The target was a bacterial DUF4920 domain-containing protein, with this sequence: MTSRNIAFMTGVLFFMLSGPVASQDWVDIKNPKELRALYSNKTFRSTYLGVPVVEHFRADGKGILISAELRTPCTWEVKGNDQVCVSDEKGTDCYKFQRNKKNREEYVRLRQGRPFMTILKVEDGVPEF

Its site lay mainly on beta strands, mixing aromatic and aliphatic side chains with charged ones. The binder, an antibody Fv, began as: VH: EVQLVQSGAEVKKPGSSVKVSCKASGGTFRDQGFSWVRQAPGQGLEWMGGIAPLFGAANYAQKFQGRVTITADESTSTAYMELSSLRSEDTAVYYCARIDEDQEGFSSWGQGTLVTVSS VL: NFMLTQPHSVSESPGKTVTISCTRSSGSITSSSIYWYQQRPGSAPTTVIYRNSNRPSGVPDRFSGSIDSSSNSASLTISGLKTEDEADYYCQSLDSSTSAWVFGGGTKLTVL

Folding the sequences together gives this model.
């Protein structure tokens, strides 16, 4: 996923009505080992603007974004203690994460503090269609 | 305020095609998604498909796969839905709806376009 | 792949409260957000609730949405019922496995 394809989507108003739920059940992920486990050999099924987006991240730091016929190769890397940065030929974008304490399969991906490309499901391995 | 204005009503014969337009004003067209929903007389709402112009990607309900084509033209801020091989059961009001990042659902709706399929 | 089931009709007197249910047939109601639309006869739908419980600007606070995980359902509640609330109401959610939008069958609200 590249920032240029998504930079147009960083609406300042994204958080006016919805920020991370003020539920006691959400915690920041600030452990680089946990972030690598979230990405390594994982598939994210997401939606963006009503369209499915599938992202697969390999353990070796390579990945691919898939939407309809679009295929965008990328790389990913854990940065510091609390970010995963994804890069393609047009740039790099970095995300922080929160997880739901009561349902460990639920995550919020944050771009500059705002939820971004809502993750509907995280699966092991390569995507099946 | 984002407004969606659709093309006018159409009368079509079975076996032909129809293309409905949806012109968006307000906001940045490329930053929005557009979906198409139809409503047969006296019936409920049925999702047909949608497009995200940023990705150039369309998604279709399985029922319409192969018969519907959804496109977007950023230069005119217009989304299109084309339905082919029309049958009498396709008589309906066709709505476009806008998806934005904030609501993630259908935040604005066009006025609807009646398509009547009759011999 | 799931359906959203709504009652076909509900009725209630002005000033009273009505609740319209939306029950998901398979998978959890909490898997995706629930949306509610109002449609008056001859008009396009308008959004009254998004992301389970939020109101767009201009929607009166007598409209509220809620989720009940135990019955696997969502509800639209309209308090202080007014005659202009007479309309069809649709719930909607996203099927995460196909990214297809699913509408409930609709509920006709009659205000006596």
């Amino acid at each position: 996923m590249t920032s240029r394809n998504i930079a147009f989507m960083t609406g300042v108003l994204f958080f006016m009505l919805s920020g991370p739920v003020a539920s006691q059940d959400w915690v920041d992920i600030k452990n680089p080992k946990e972030l690598r486990a979230l990405y390594s050999n994982k598939t994210f099924r997401s939606t963006y603007l009503g369209v499915p987006v599938v992202e697969h991240f390999r353990a070796d730091g390579k990945g691919i974004l898939i939407s309809a016929e679009l295929r965008t190769p990328c790389t990913w890397e854990v940065k510091g203690n609390d970010q995963v940065c994804v890069s393609d030929e047009k740039g790099t974008d970095c995300y922080k994460f929160q997880r739901n304490k009561k349902n460990r399969e639920e995550y919020v991906r944050l771009r500059q503090g705002r939820p971004f490309m809502t993750i509907l499901k995280v699966e092991d391995g390569v995507p099946e269609f | 305020e984002v407004q969606l204005v659709q093309s006018g009503a159409e009368v079509k014969k079975p076996g032909s095609s129809v293309k409905v337009s949806c012109k968006a004003s307000g906001g940045t067209f490329r930053d929005q998604g557009f979906s198409w929903v139809r409503q047969a007389p006296g019936q409920g709402l049925e999702w047909m498909g949608g497009i995200a112009p940023l990705f150039g990607a369309a998604n279709y309900a399985q029922k319409f796969q192969g018969r519907v084509t959804i496109t977007a033209d950023e230069s005119t801020s217009t989304a299109y839905m084309e339905l082919s091989s029309l049958r009498s059961e396709d008589t309906a009001v066709y709505y476009c709806a806008r998806i934005d990042e904030d609501q993630e659902g259908f935040s604005s709706w066009g006025q609807g376009t009646l398509v009547t399929v009759s011999s | 792949n799931f359906m959203l089931t709504q009652p076909h009709s509900v009725s209630e007197s002005p000033g009273k409260t009505v609740t319209i249910s939306c029950t998901r047939s398979s998978g959890s109601i909490t898997s995706s957000s629930i949306y509610w639309y109002q449609q008056r006869p001859g008009s396009a739908p308008t959004t009254v609730i998004y992301r389970n419980s939020n109101r767009p600007s201009g929607v009166p606070d007598r409209f509220s949405g809620s989720i009940d995980s135990s019955s696997n359902s969502a509800s639209l509640t309209i308090s202080g019922l007014k005659t202009e609330d007479e309309a069809d109401y649709y719930c909607q959610s996203l099927d995460s496995s196909t990214s297809a939008w699913v509408f409930g069958g609709g509920t006709k609200l009659t205000v006596l």

All structures and binding outcomes here were computed, not measured. Binder residues are marked HC (heavy chain) or LC (light chain), unmarked residues belong to the target, and numbering is sequential along each chain.

Initially, HC Phe55 lay against the target's Tyr48, Val53 and Leu70, HC Ala52 against Val51, and HC Ile99 against Leu49, while HC Glu101 hydrogen-bonded to Tyr48.

For the first step, HC Asn59Asp with LC Ser96Asn, the predicted outcome was a loss of affinity. The new residues still met Pro52 and Leu120, respectively, so the contacts did not explain it. A charge beside nonpolar proline may have been costly.

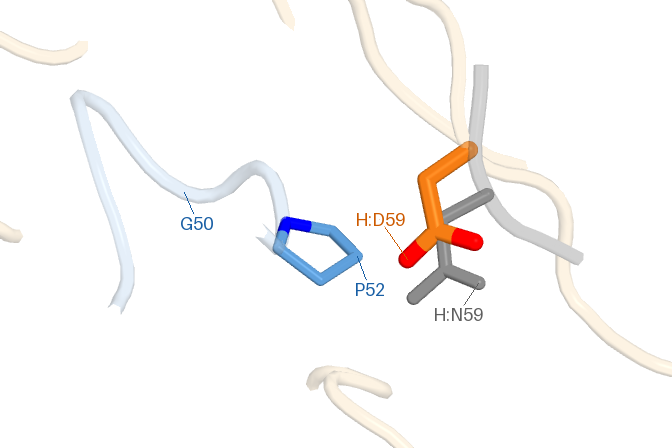
HC Asn59Asp beside Gly50 and Pro52, with the old side chain gray, the new one orange and target residues blue. The close-ups each come from a single predicted structure, whose polar contacts are dashed; the description keeps to bonds found in a majority of the models.

With HC Glu101Gln and LC Leu94Asn, the modelled association seemed to hold. Glutamine kept the hydrogen bond to Tyr48, suggesting that it needed no charge. LC Asn94 lost leucine's contact with Thr47, but the shifted binder made others at Tyr48 and Gly50, perhaps compensating. The starting design was retained.

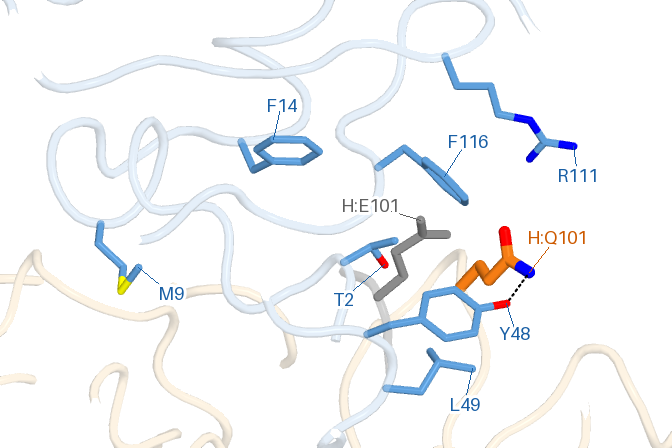
HC Glu101Gln with the target's Tyr48, Leu49, Arg111 and Phe116.

When it came to HC Glu101His and LC Ser96Leu, predicted binding stayed about where it was. Histidine preserved the Tyr48 hydrogen bond and also reached Leu49 and Phe116, while LC Leu96 remained on Leu120. Contacts with Thr47 and Thr118 disappeared elsewhere, and neither change was kept.

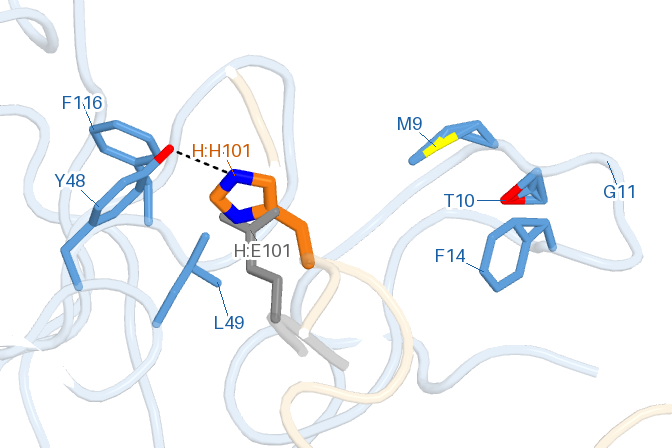
HC Glu101His with the target's Tyr48, Leu49 and Phe116.

Computed affinity for HC Ile51Leu with HC Ala57Leu was compromised. Both original residues had only grazed the target around Val51, and the variant could not be placed reliably. Altered branching and added bulk may have disturbed their loop, CDR-H2.

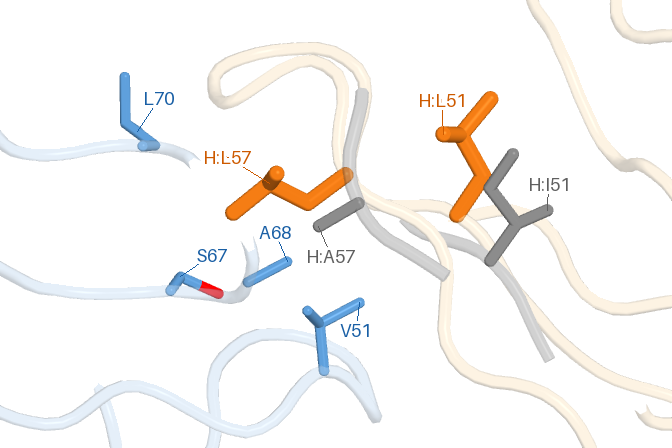
HC Ile51Leu and HC Ala57Leu with the target's Val51, Ser67, Ala68 and Leu70.

If tested, HC Asp31Gly with HC Asp102Tyr was expected to come out level with the starting design. Glycine, like the aspartate, scarcely met Leu49. Tyrosine found a new contact with Arg114, but the pair brought no clear benefit and was dropped.

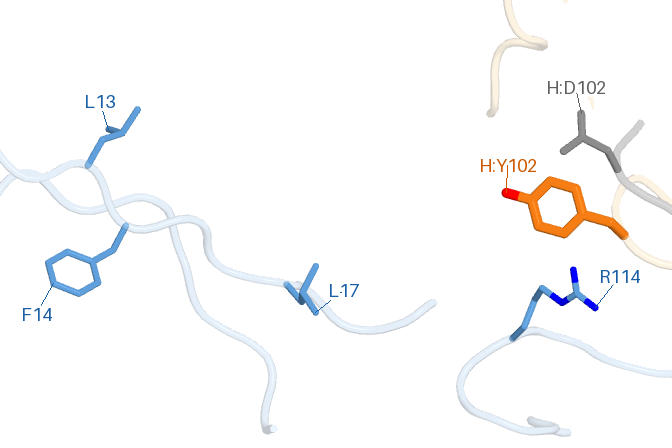
HC Asp102Tyr with the target's Leu13, Phe14, Leu17 and Arg114.

For HC Leu54Phe with HC Asp100Thr, the prediction was a gain of affinity. Leucine had only brushed Tyr48, whereas phenylalanine rested against both Tyr48 and Phe116, plausibly because a broad ring suited these aromatic neighbors. HC Thr100 stayed peripheral, and HC Phe55 moved from Leu70 to Met117 as the binder shifted. Both changes were carried forward, though this step could not separate their effects.

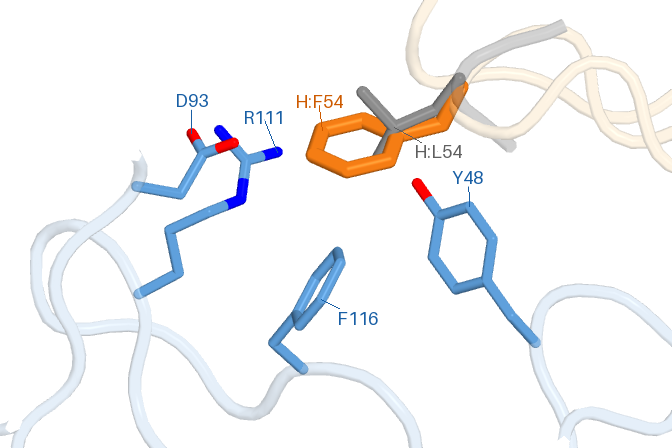
HC Leu54Phe among Tyr48, Asp93, Arg111 and Phe116, with the old binder laid onto the new pose.

With HC Asp31Val and HC Glu104Leu, the modelled association seemed to deteriorate. In the best design so far, HC Asp31 formed a salt bridge with Arg111, which valine could not supply. HC Leu104 offered only a glancing contact with Leu49, and HC Glu101 lost its hold on Tyr48.

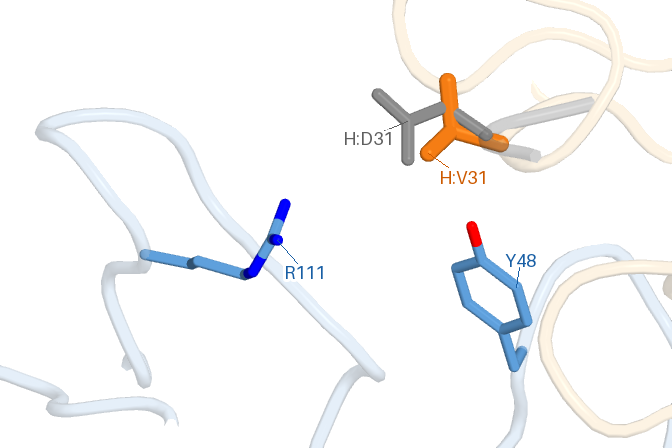
HC Asp31Val with the target's Tyr48 and Arg111.

As for HC Gln32Asp, predicted binding got worse. Neither residue made much contact, but the binder shifted and the hydrogen bond from HC Glu101 to Tyr48 broke. Another acid beside HC Asp31 may have unsettled the loop.

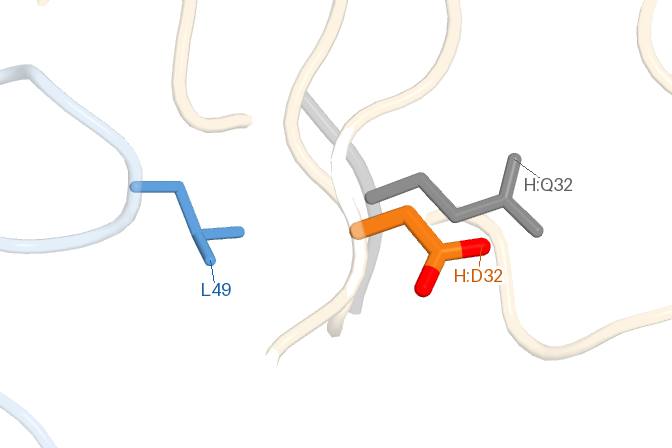
HC Gln32Asp with the target's Leu49.

Computed affinity for HC Gln32Tyr with LC Arg51Leu was reduced. Tyrosine only skimmed Leu49, as glutamine had, and LC Leu51 gave up a faint contact with Phe14. The cost may have been indirect, since HC Phe54 came away from Phe116.

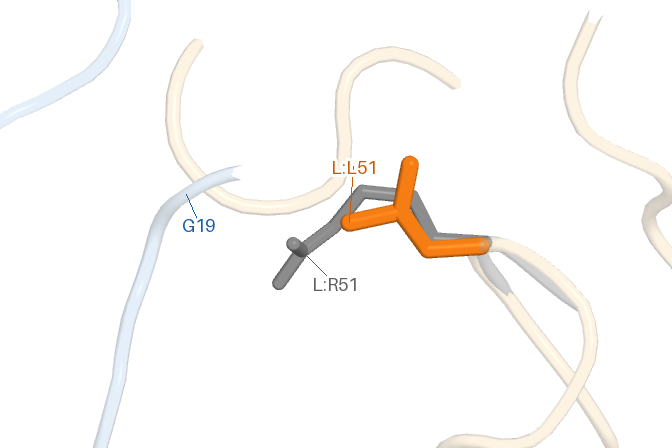
LC Arg51Leu and the target's Gly19, with the old binder laid onto the new pose.

A variant with HC Phe54Leu and HC Glu104Lys was expected to fall behind the best design so far. Leucine kept Tyr48 but no longer reached Phe116, while neither residue at HC position 104 engaged the target steadily. The missing ring was the likelier cause, although the charge reversal could have contributed.

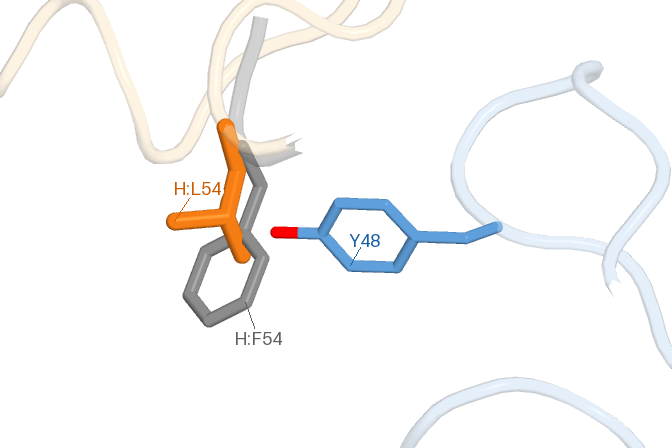
HC Phe54Leu and the target's Tyr48, with the old binder laid onto the new pose.

For HC Gly33Ala, the predicted outcome was a gain of affinity. Glycine had hardly reached Leu49, and the added methyl group now sat against it, a small nonpolar match. In the adjusted pose, HC Arg30 formed a salt bridge with Asp93, HC Phe54 also met Asp93, and HC Glu101 reached Leu49. One methyl group thus seemed to improve the fit well beyond its own position, and it was kept.

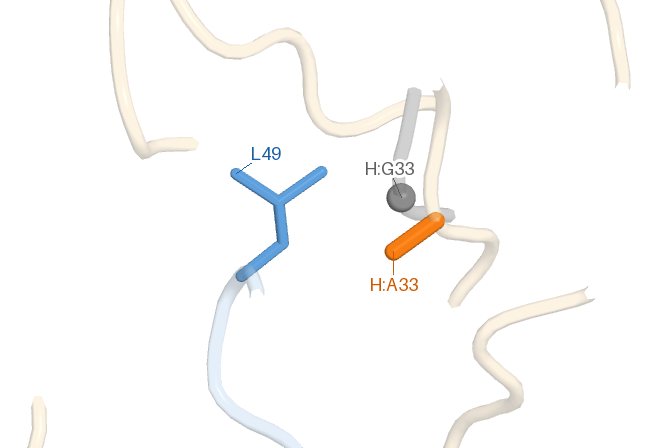
HC Gly33Ala with the target's Leu49.

With HC Phe54Tyr, the modelled association seemed to deteriorate sharply. Phenylalanine had nestled among Tyr48, Asp93, Arg111 and Phe116. Tyrosine left them for Lys90, where it made a backbone hydrogen bond, and the bridge from HC Arg30 to Asp93 broke. The original niche probably could not accommodate a hydroxyl, which needs both room and a well-placed partner.

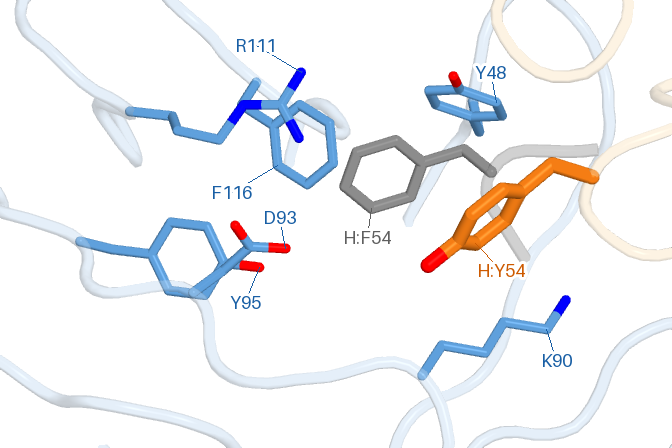
HC Phe54Tyr with the target's Tyr48, Lys90, Asp93, Arg111 and Phe116.

When it came to HC Ala52Gly and HC Phe55Arg, predicted binding got much worse. Alanine had covered Val51, and phenylalanine had spanned Tyr48, Val53, Leu65, Phe116 and Met117. No dependable arrangement emerged for the variant. Putting a charge on that hydrophobic patch was a likely penalty, but glycine also removed a methyl group and could have loosened the loop.

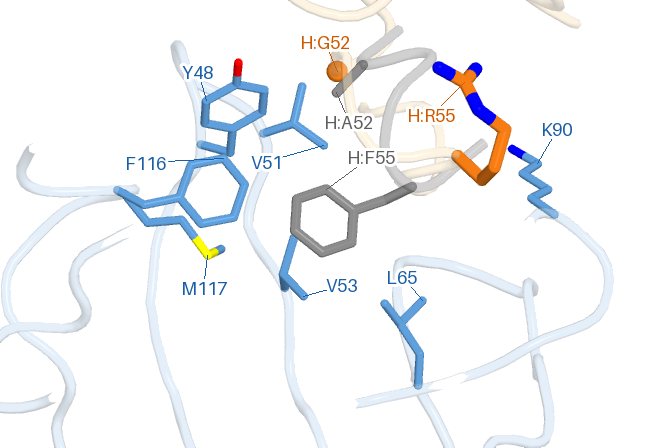
HC Ala52Gly and HC Phe55Arg laid onto the earlier pose, with Tyr48, Val51, Val53, Leu65, Phe116 and Met117.

Computed affinity for HC Ala58Thr with HC Glu101Gln was improved. Where alanine had made only fleeting contact, HC Thr58 formed a backbone hydrogen bond with Ser67. HC Gln101 let go of Tyr48 but stayed on Leu49, and LC Leu94 gained Gly50. The same glutamine had appeared in an earlier, neutral pair, so its own contribution remained uncertain. Both changes were carried forward.

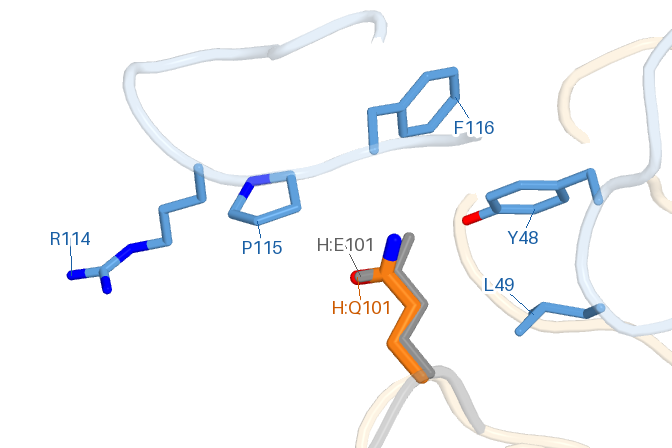
HC Glu101Gln with the target's Tyr48, Leu49, Arg114, Pro115 and Phe116.

If tested, HC Ile51Gln with HC Ala52Trp was expected to come out far behind the best design so far. Glutamine lost isoleucine's slight contact with Val51, while tryptophan met Val51 as alanine had. Its bulk may have displaced the loop, for HC Phe54 left Asp93 and Arg111, and HC Phe55 left Phe116.

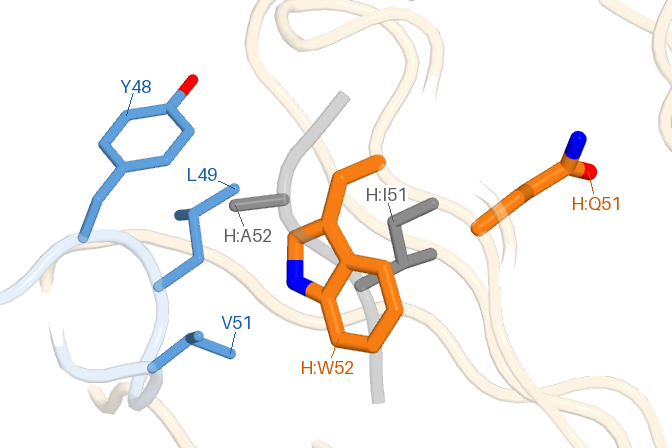
HC Ile51Gln and HC Ala52Trp with the target's Tyr48, Leu49 and Val51.

For HC Phe54Ile with LC Ser99Asp, the prediction was a loss of affinity. Isoleucine touched Tyr48 and Phe116 but lacked the ring's contacts with Asp93 and Arg111. LC Asp99 stayed against Pro52, setting a charge on a nonpolar surface. Either change could have been responsible.

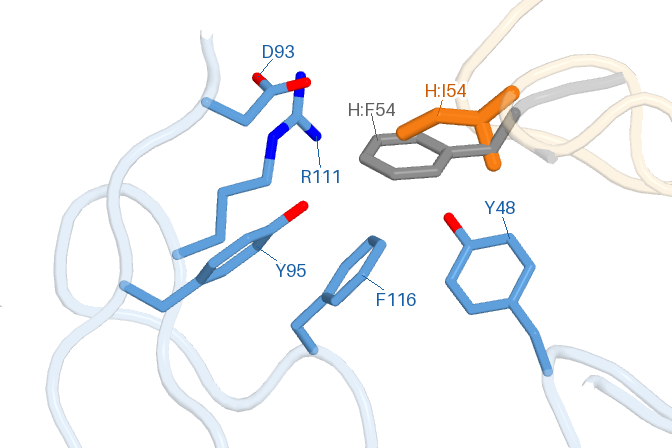
HC Phe54Ile with the target's Tyr48, Asp93, Tyr95, Arg111 and Phe116.

With HC Phe54Leu alone, the modelled association seemed to weaken. Leucine likewise met Tyr48 and Phe116 while missing Asp93 and Arg111. HC Arg30 lost its salt bridge and HC Thr58 its hydrogen bond. This isolated the value of phenylalanine and suggested that its flat shape mattered beyond simple hydrophobicity.

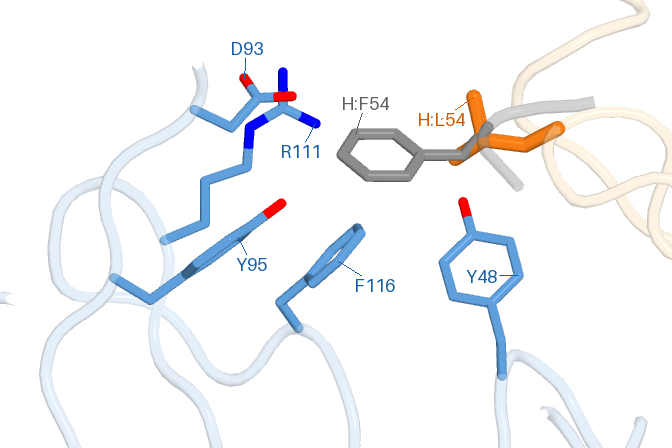
HC Phe54Leu with the target's Tyr48, Asp93, Tyr95, Arg111 and Phe116.

The best design overall combined HC Gly33Ala, HC Leu54Phe, HC Ala58Thr, HC Asp100Thr and HC Glu101Gln. It was predicted to bind far better than the start, through a confidently modelled interface. Its sequence was: VH: EVQLVQSGAEVKKPGSSVKVSCKASGGTFRDQAFSWVRQAPGQGLEWMGGIAPFFGATNYAQKFQGRVTITADESTSTAYMELSSLRSEDTAVYYCARITQDQEGFSSWGQGTLVTVSS VL: NFMLTQPHSVSESPGKTVTISCTRSSGSITSSSIYWYQQRPGSAPTTVIYRNSNRPSGVPDRFSGSIDSSSNSASLTISGLKTEDEADYYCQSLDSSTSAWVFGGGTKLTVL

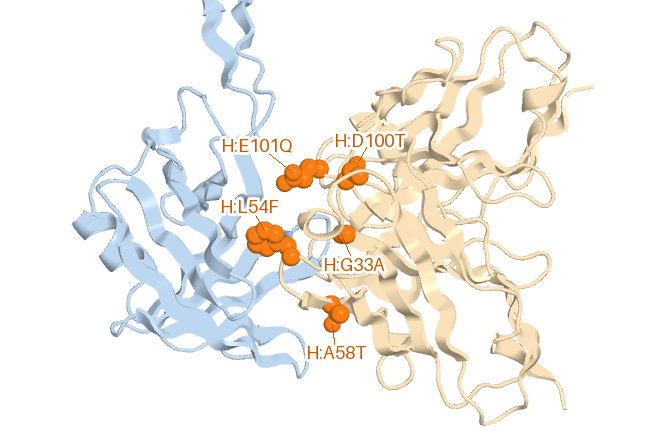
The final complex, with the target pale blue, the binder pale orange and side chains that differ from the start as orange spheres.

Against this target, the predictions favored an aromatic pair in CDR-H2: HC Phe54 against Asp93, Arg111 and Phe116, and HC Phe55 on the hydrophobic patch around Tyr48 and Val53. Small nonpolar residues supported them, HC Ala33 on Leu49 and HC Ala52 on Val51, with HC Ile99 and HC Gln101 also covering Leu49. The favored design added a backbone hydrogen bond from HC Thr58 to Ser67 and paired charges: HC Arg30 with Asp93, HC Asp31 with Arg111, and HC Glu74 with Lys90.

The predictions disfavored tyrosine or an aliphatic residue at HC position 54, and aspartate at HC position 32. Less certainly, because the changes came in pairs, they argued against bulk at HC positions 52 and 57, charge at HC position 55, replacing HC Asp31 or HC Ile51, and placing acids against the target's Pro52.